The binder covers a surface made of β-strands, an adjoining loop and a helical stretch rich in hydrophobic side chains. It belongs to the target, a Transposase IS110-like N-terminal domain-containing protein from Enterobacteriaceae.

Target sequence: MSVSNQRCAGIDVSKSTLDIAISNIAQSFTVPNEDGGFIQILKELKRNETQLILMEASGGLESGVAGYLQSEGFNVVVINPRQARDFARAMGYLDKTDQI

The starting design is a three-helix minibinder of 77 residues: MSFFFIMNKIEQKVETLPEEKKKKAQKLIQKYQNKMIKFMVEAYKKKNNKKEYKKIIKDLEKLVKELDKKIKKIMKQ

Backbone model:
């Protein structure tokens, strides 16, 4: 079973909001960090055939959306803060690409 | 800033390019993004293997440098 064309999403978790970016879709979006927001995320993930979700552990603020998406059958990967920093550092060349 | 949001910013800039450059850049971004995501998942799986984890992070950095170089080349054509 090939996963080459399946989309992935990243979720930035805050106390009151969740910011979502889906791979190969330029527009990101923001929802409340509560049940209504989780339902909105689910709709967009299904619409875009998303299978894998990455997010950073955020002192438990991530547990609601992570548990919800896991219960809906998504593969949810919660990375620790050290890994998040390592990934961000590796992305430094692209993050600085204001010349694009 | 997370990997996906950085990639989305690049995709937004690419959408403003002439059609020929846009298609070329979009195909390149998709190829490298898929590879980088696979490396991030592998690093997550290997979090308790310090040697393997560090190698995967270095390989991820290499992919990022390659994409950066190729994208800048397309933008300057």

Every structure and binding outcome here is predicted, and none is measured. Each mutant is built on the running best, initially the starting design, and compared with it. Mutations always name binder residues.

Q: Binder F4 lies against target strand residues C8, A9, G10 and L54, while V41 grazes target L52 and E61 grazes target A90. Does F4E/V41L/E61I tend to improve or spoil predicted binding?

A: It tends to spoil it badly, and no reliable pose emerges. A charge on the nonpolar strand surface is a plausible cause, though the three mutations cannot be separated.

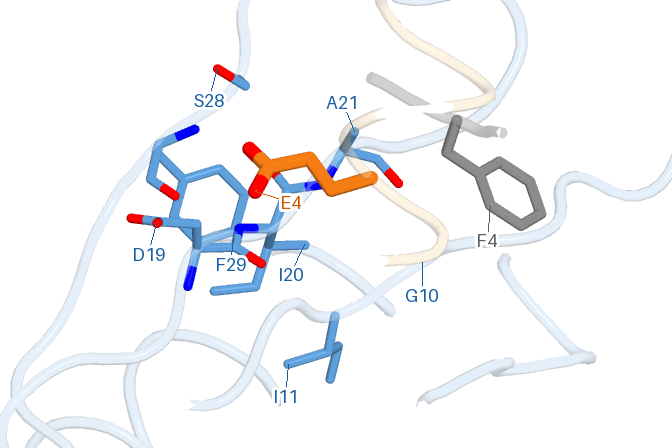
F4E overlaid on the earlier pose near target G10, I20 and A21, with the old side chain gray, the new one orange and target residues blue. These views use one predicted model apiece and draw its polar contacts as dashes; the text follows the consensus of the predictions, so the two can differ.

Q: Binder I6, in the first helix, rests against target M91, L94 and D95. Does I6K leave predicted binding intact?

A: No, it impairs it severely, and the binder cannot be placed with confidence. Losing hydrophobic contact may matter in this setting, but without a pose the cause stays uncertain.

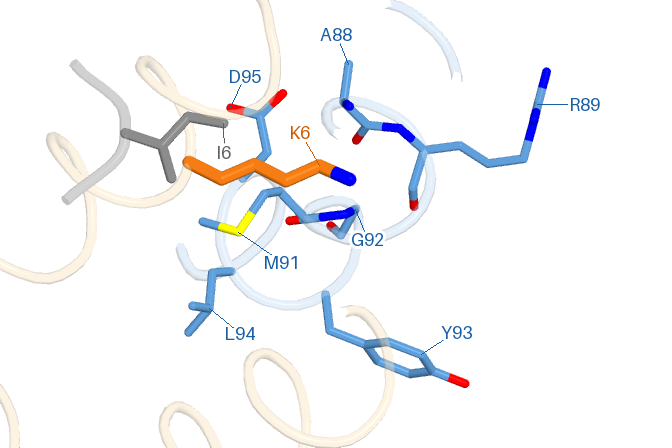
I6K overlaid on the earlier pose near target M91, L94 and D95.

Q: Binder E11 hydrogen-bonds to the backbone of target loop residues N24 and I25 and touches A26. Claim: E11L is predicted to bind better than the running best. Agree or disagree?

A: Disagree; it is predicted to bind far worse. The pose shifts, L11 lands on target L52, and binder M7 and K13 lose contacts with the helical stretch. Leucine's side chain cannot hydrogen-bond and probably suits this loop poorly.

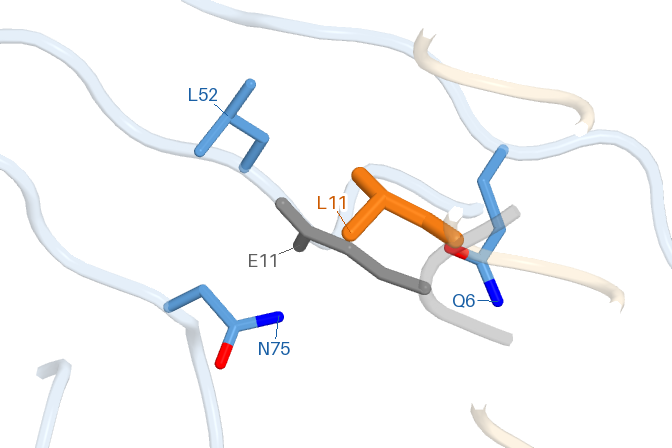
E11L near target Q6, L52 and N75, with the old binder overlaid on the new pose.

Q: Binder F3 contacts target M91, F4 covers the strands, and M75 meets target I100. Does F3Y/F4P/M75S improve predicted binding?

A: No, it makes it much worse, leaving no trustworthy pose. Proline removes an aromatic ring and can distort the first helix, although the other mutations may contribute.

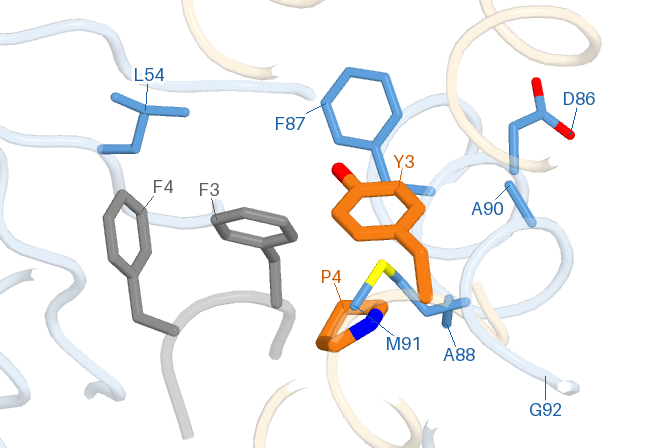
F4P and F3Y overlaid on the earlier pose near target L54, F87 and M91.

Q: Binder N34, in the second helix, hydrogen-bonds to the backbone of target S4, and loop residue K47 brushes target Q83. Does N34D/K47R tend to help or harm predicted binding?

A: It seems to do neither, and the running best stays. D34 has no lasting target contact, R47 settles against Q83, and the backbone of binder M1 bonds to target D12. These changes may be minor, or may cancel.

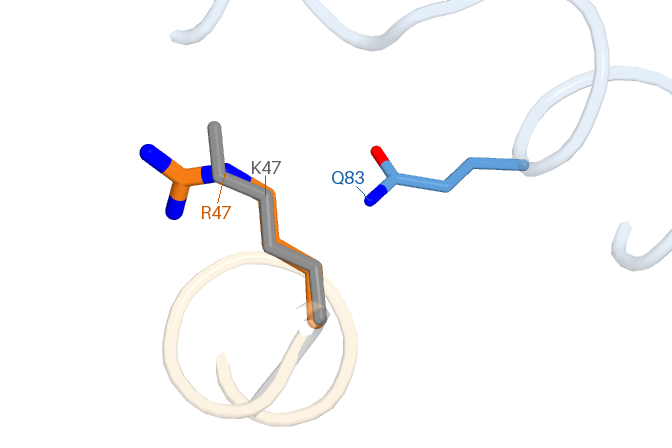
K47R beside target Q83.

Q: Binder M7, A43 and L67, one from each helix, touch target M91, F87 and L94 respectively. Does predicted binding survive M7V/A43V/L67I?

A: No, it suffers greatly, and no dependable pose is found. All three replacements are β-branched, which may weaken the helices or crowd their fit against the target.

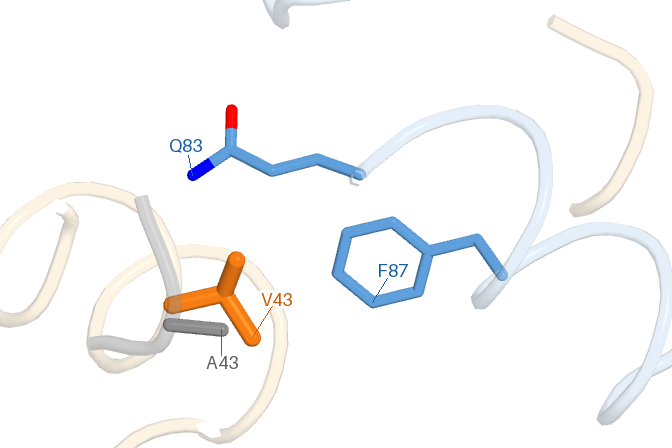
A43V beside target Q83 and F87.

Q: Binder I6 contacts target M91, L94 and D95, and I71, in the third helix, contacts target I100. Claim: I6K/I71L beats the running best in predicted binding. Agree or disagree?

A: Agree, it is predicted to bind better and becomes the running best. K6 keeps contact with M91 and forms a salt bridge with D95, while L71 only skims target T97. Binder N8 gains a hydrogen bond to the backbone of target I22, and E11 loses its backbone bonds to the loop. The charge pairing looks favorable, yet I6K alone fared very poorly. The gain therefore depends on I71L being present, for reasons the contacts do not reveal.

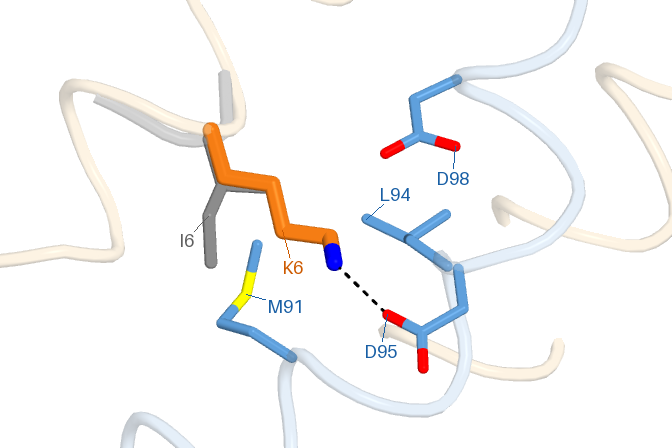
I6K beside target M91, L94, D95 and D98.

Q: Binder N8 bonds to the backbone of target I22 and I25, Y44 touches target V77, and V64 sits against target A90, M91, Y93 and L94. Does N8A/Y44H/V64A improve predicted binding?

A: Yes, and all three mutations are carried forward. A8 gives up the hydrogen bonds, H44 contacts target V77 and I79 and hydrogen-bonds to Q83, and A64 retains M91 and L94. Histidine's polar bond or alanine's small size and helix preference could help, but none is tested alone.

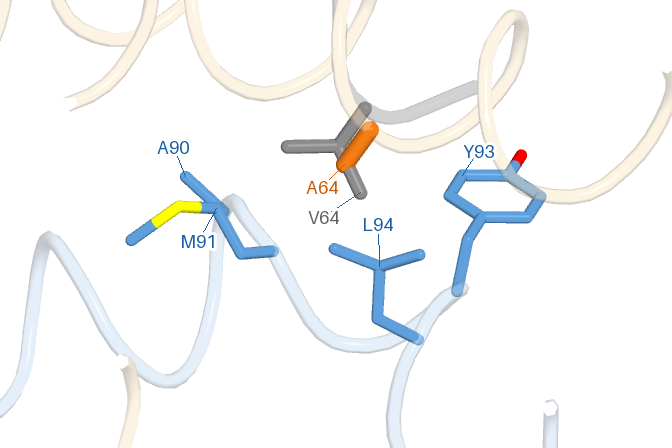
V64A beside target A90, M91, Y93 and L94.

Q: Binder M40, in the second helix, nestles against target L54, F87 and M91. Does M40I tend to improve or spoil predicted binding?

A: Apparently neither, so M40 stays. Isoleucine reaches the same residues, suggesting that this greasy patch accepts another hydrophobic side chain of similar size.

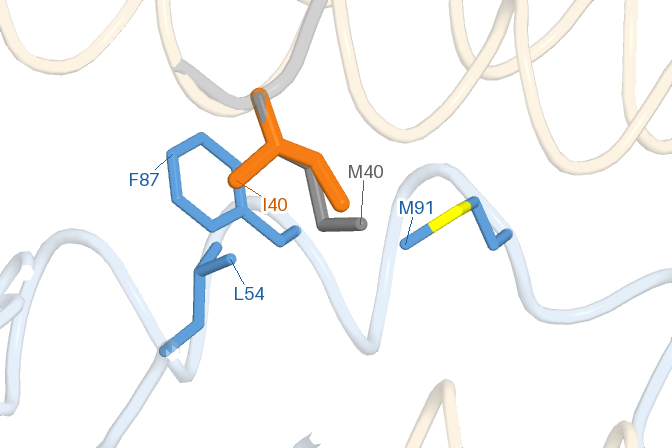
M40I beside target L54, F87 and M91.

Q: Binder F5 spreads over target D12, D19, I20, A21 and S28, and M40 occupies the greasy patch. Does F5Y/M40E leave predicted binding intact?

A: No, it impairs it heavily. Y5 holds no stable target contact, and E40 remains against target L54 and F87 but loses M91. The added hydroxyl may not fit, and burying a carboxylate is probably costly; either could dominate.

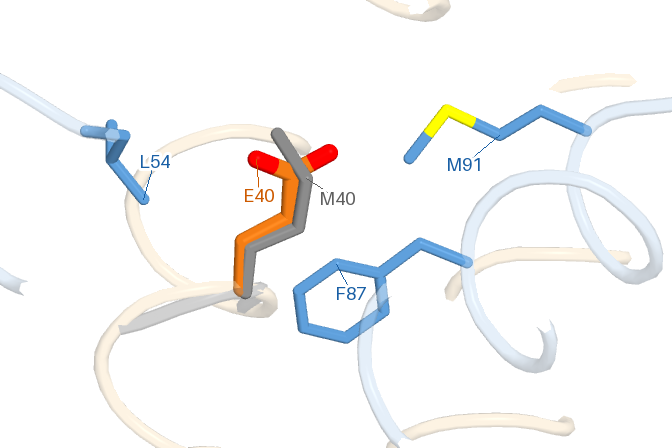
M40E beside target L54, F87 and M91.

Q: Binder F4 covers target C8, A9, G10 and L54, and I37 also touches C8. Claim: F4R/I37F is a better predicted binder than the running best. Agree or disagree?

A: Disagree; it is predicted to bind worse. The pose shifts, with R4 forming a salt bridge to target D12 and F37 lying over C8, A9, G10 and S23. Binder M1 loses target L54, M55 and I79. The new charge pair apparently cannot compensate for the rearranged hydrophobic contacts.

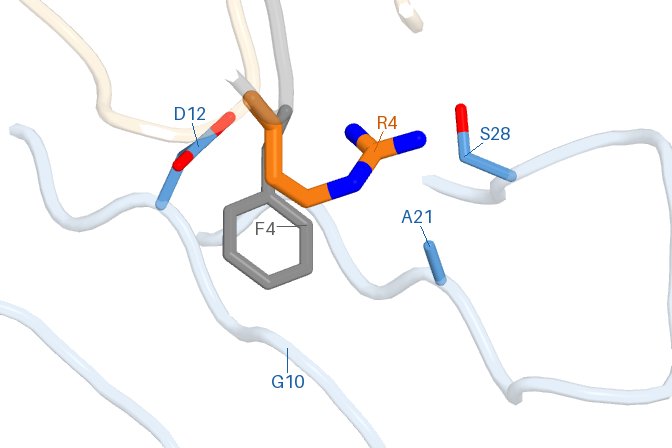
F4R near target G10, D12, A21 and S28, with the old binder overlaid on the new pose.

Q: Binder F3 leans on target M91, and M7 now only grazes target L94. Does F3P/M7R improve predicted binding?

A: No, it makes it far worse. P3 scarcely reaches M91, R7 brushes target I25, A26 and S28, and binder M1 loses its hydrophobic partners. Together the mutations probably unsettle the start of the first helix.

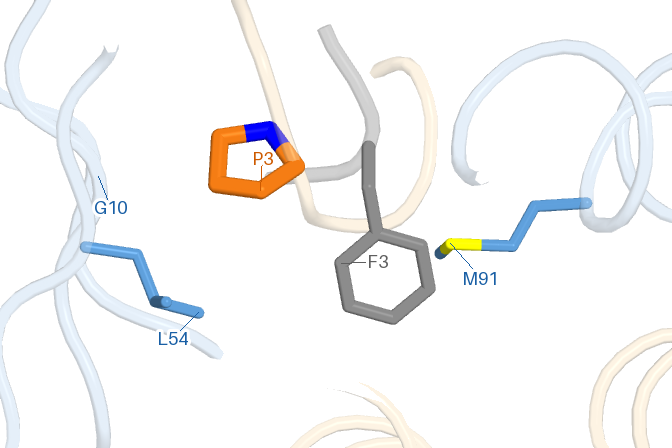
F3P near target G10, L54 and M91.

Q: With binder F3 against target M91 and K47 lightly touching target Q83, does F3W/K47S tend to strengthen or weaken predicted binding?

A: It tends to weaken it, and is not kept. W3 and S47 have the same partners as before, though binder K13 loses target D98. Tryptophan may be too bulky, but the contacts offer little explanation.

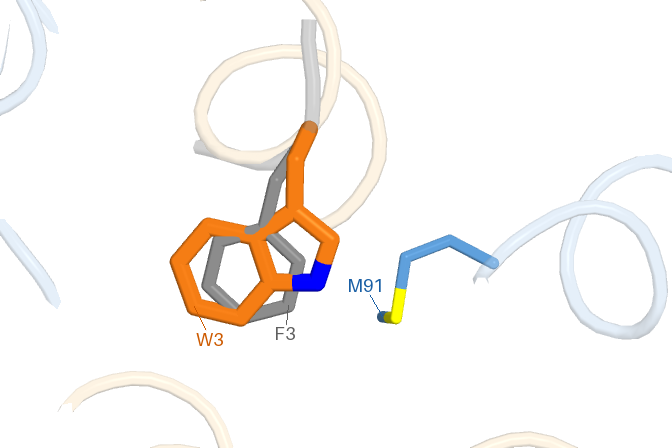
F3W beside target M91.

Q: Along the binder's third helix, I57 touches target F87, A64 touches M91 and L94, and L71 touches T97. Is predicted binding preserved by I57L/A64L/L71F?

A: No, it drops sharply. L57 adds target D86, L64 adds A90 and Y93, and F71 stays on T97, while binder E11 and Q33 lose hydrogen bonds to target N24. Extra bulk may push the binder out of its preferred fit, so touching more residues need not help.

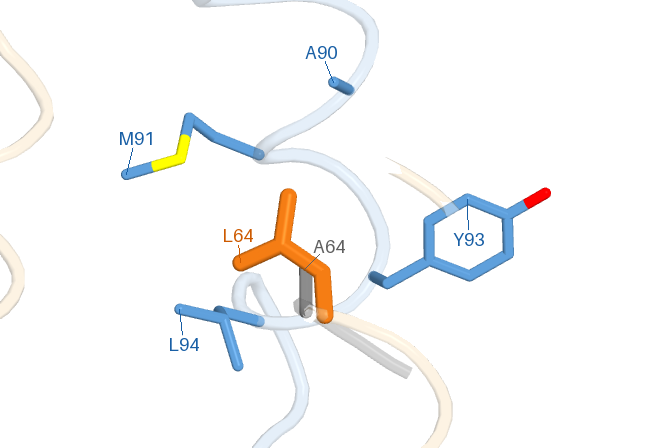
A64L beside target A90, M91, Y93 and L94.

Q: Binder F5 covers the strand surface around target A21, E15 skims target A26, and I37 meets target C8. Claim: F5A/E15I/I37K outdoes the running best in predicted binding. Agree or disagree?

A: Disagree; predicted binding is far worse, with no credible pose. Removing the ring and placing a charge by C8 could each undermine the hold on the strands.

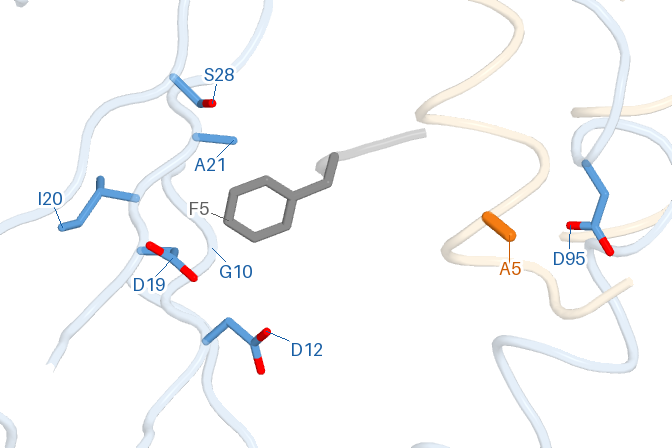
F5A overlaid on the earlier pose near target D12, D19, I20, A21 and S28.

Q: Binder M1 reaches target L54, M55 and I79, E61 touches target A90 and Y93, and D68 touches Y93 and hydrogen-bonds to target T97. Does M1I/E61R/D68S improve predicted binding?

A: No, it makes it worse. I1 contacts target G10 and L54 but loses M55 and I79. R61 keeps the same partners, and S68 bonds to the backbone of Y93 instead of to T97. Isoleucine's shorter reach is one possible cause among the three changes.

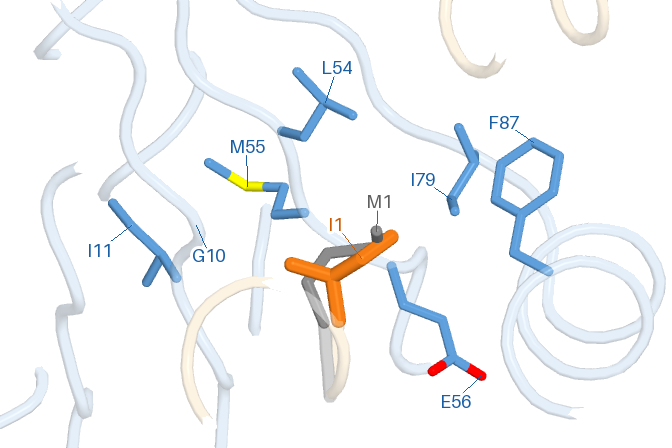
M1I near target G10, L54, M55 and I79.

Q: Binder F3 contacts target M91, F5 covers the strands, and Y53 lies against target Q83 and hydrogen-bonds to D86. Does F3M/F5L/Y53S tend to improve or spoil predicted binding?

A: It tends to spoil it severely. M3 keeps M91, but L5 retains only target D12 and A21, and S53 hardly reaches Q83. The smaller side chains probably leave too much surface uncovered.

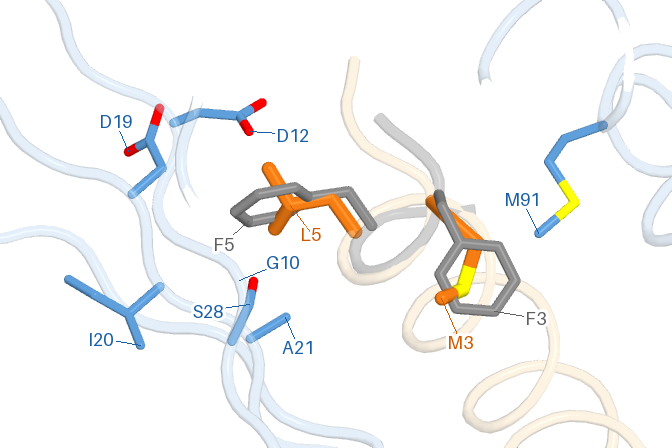
F5L and F3M near target D12, A21 and M91.

Q: Binder D68, in the third helix, touches target Y93 and hydrogen-bonds to T97. Does D68M leave predicted binding intact?

A: Yes, and it improves it, becoming the running best. M68 lies against target Y93, L94, T97 and I100. Binder F3 and M7 gain L94 and L71 gains I100, while contacts with target D98 are lost. A flexible nonpolar side chain likely suits this mostly hydrophobic spot better than a carboxylate, even at the cost of a hydrogen bond.

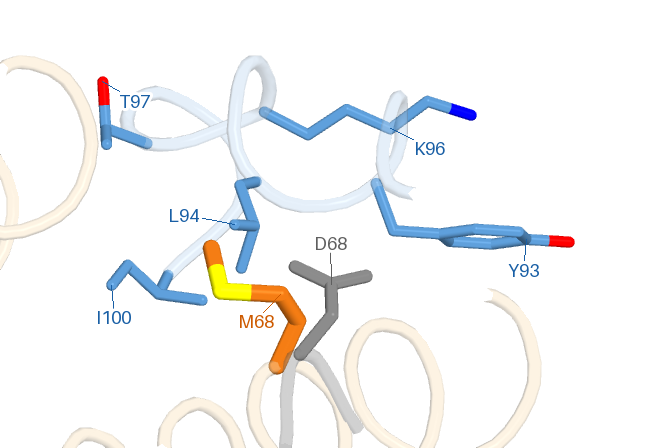
D68M beside target Y93, L94, T97 and I100.

The best design overall carries I6K/N8A/Y44H/V64A/D68M/I71L. It is predicted to bind far better than the starting design, with a confidently modelled interface.

Final sequence: MSFFFKMAKIEQKVETLPEEKKKKAQKLIQKYQNKMIKFMVEAHKKKNNKKEYKKIIKDLEKLAKELMKKLKKIMKQ

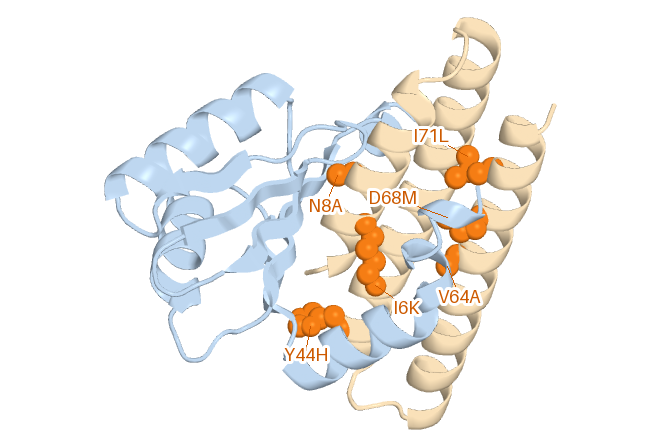
The whole final complex, with the target pale blue, the binder pale orange and side chains that differ from the start as orange spheres.

On the target's strands, the predictions favor phenylalanine at binder position 4, over C8, A9, G10 and L54, and at position 5, over D19, I20 and A21. Every mutant replacing either fared worse, though always alongside other mutations. Binder M1 and I37 extend this nonpolar cover.

Against the target's helical stretch, they favor hydrophobic side chains of the right size: phenylalanine at binder position 3 on M91 and L94, methionine or isoleucine at 40 on L54, F87 and M91, and methionine at 68 between Y93 and I100. Position 68 has the clearest support, from a single mutation. A small residue at 64 also appears suitable.

Around the edges, the favored design has polar partners: binder E11 and Q33 for target N24, H44 for Q83, Y53 for D86, and K6 for D95, the last favored only with L71 present. The predictions argue against leucine at binder position 11 and, less directly, against proline early in the first helix, charges at 4, 37 or 40, and added bulk along the third helix.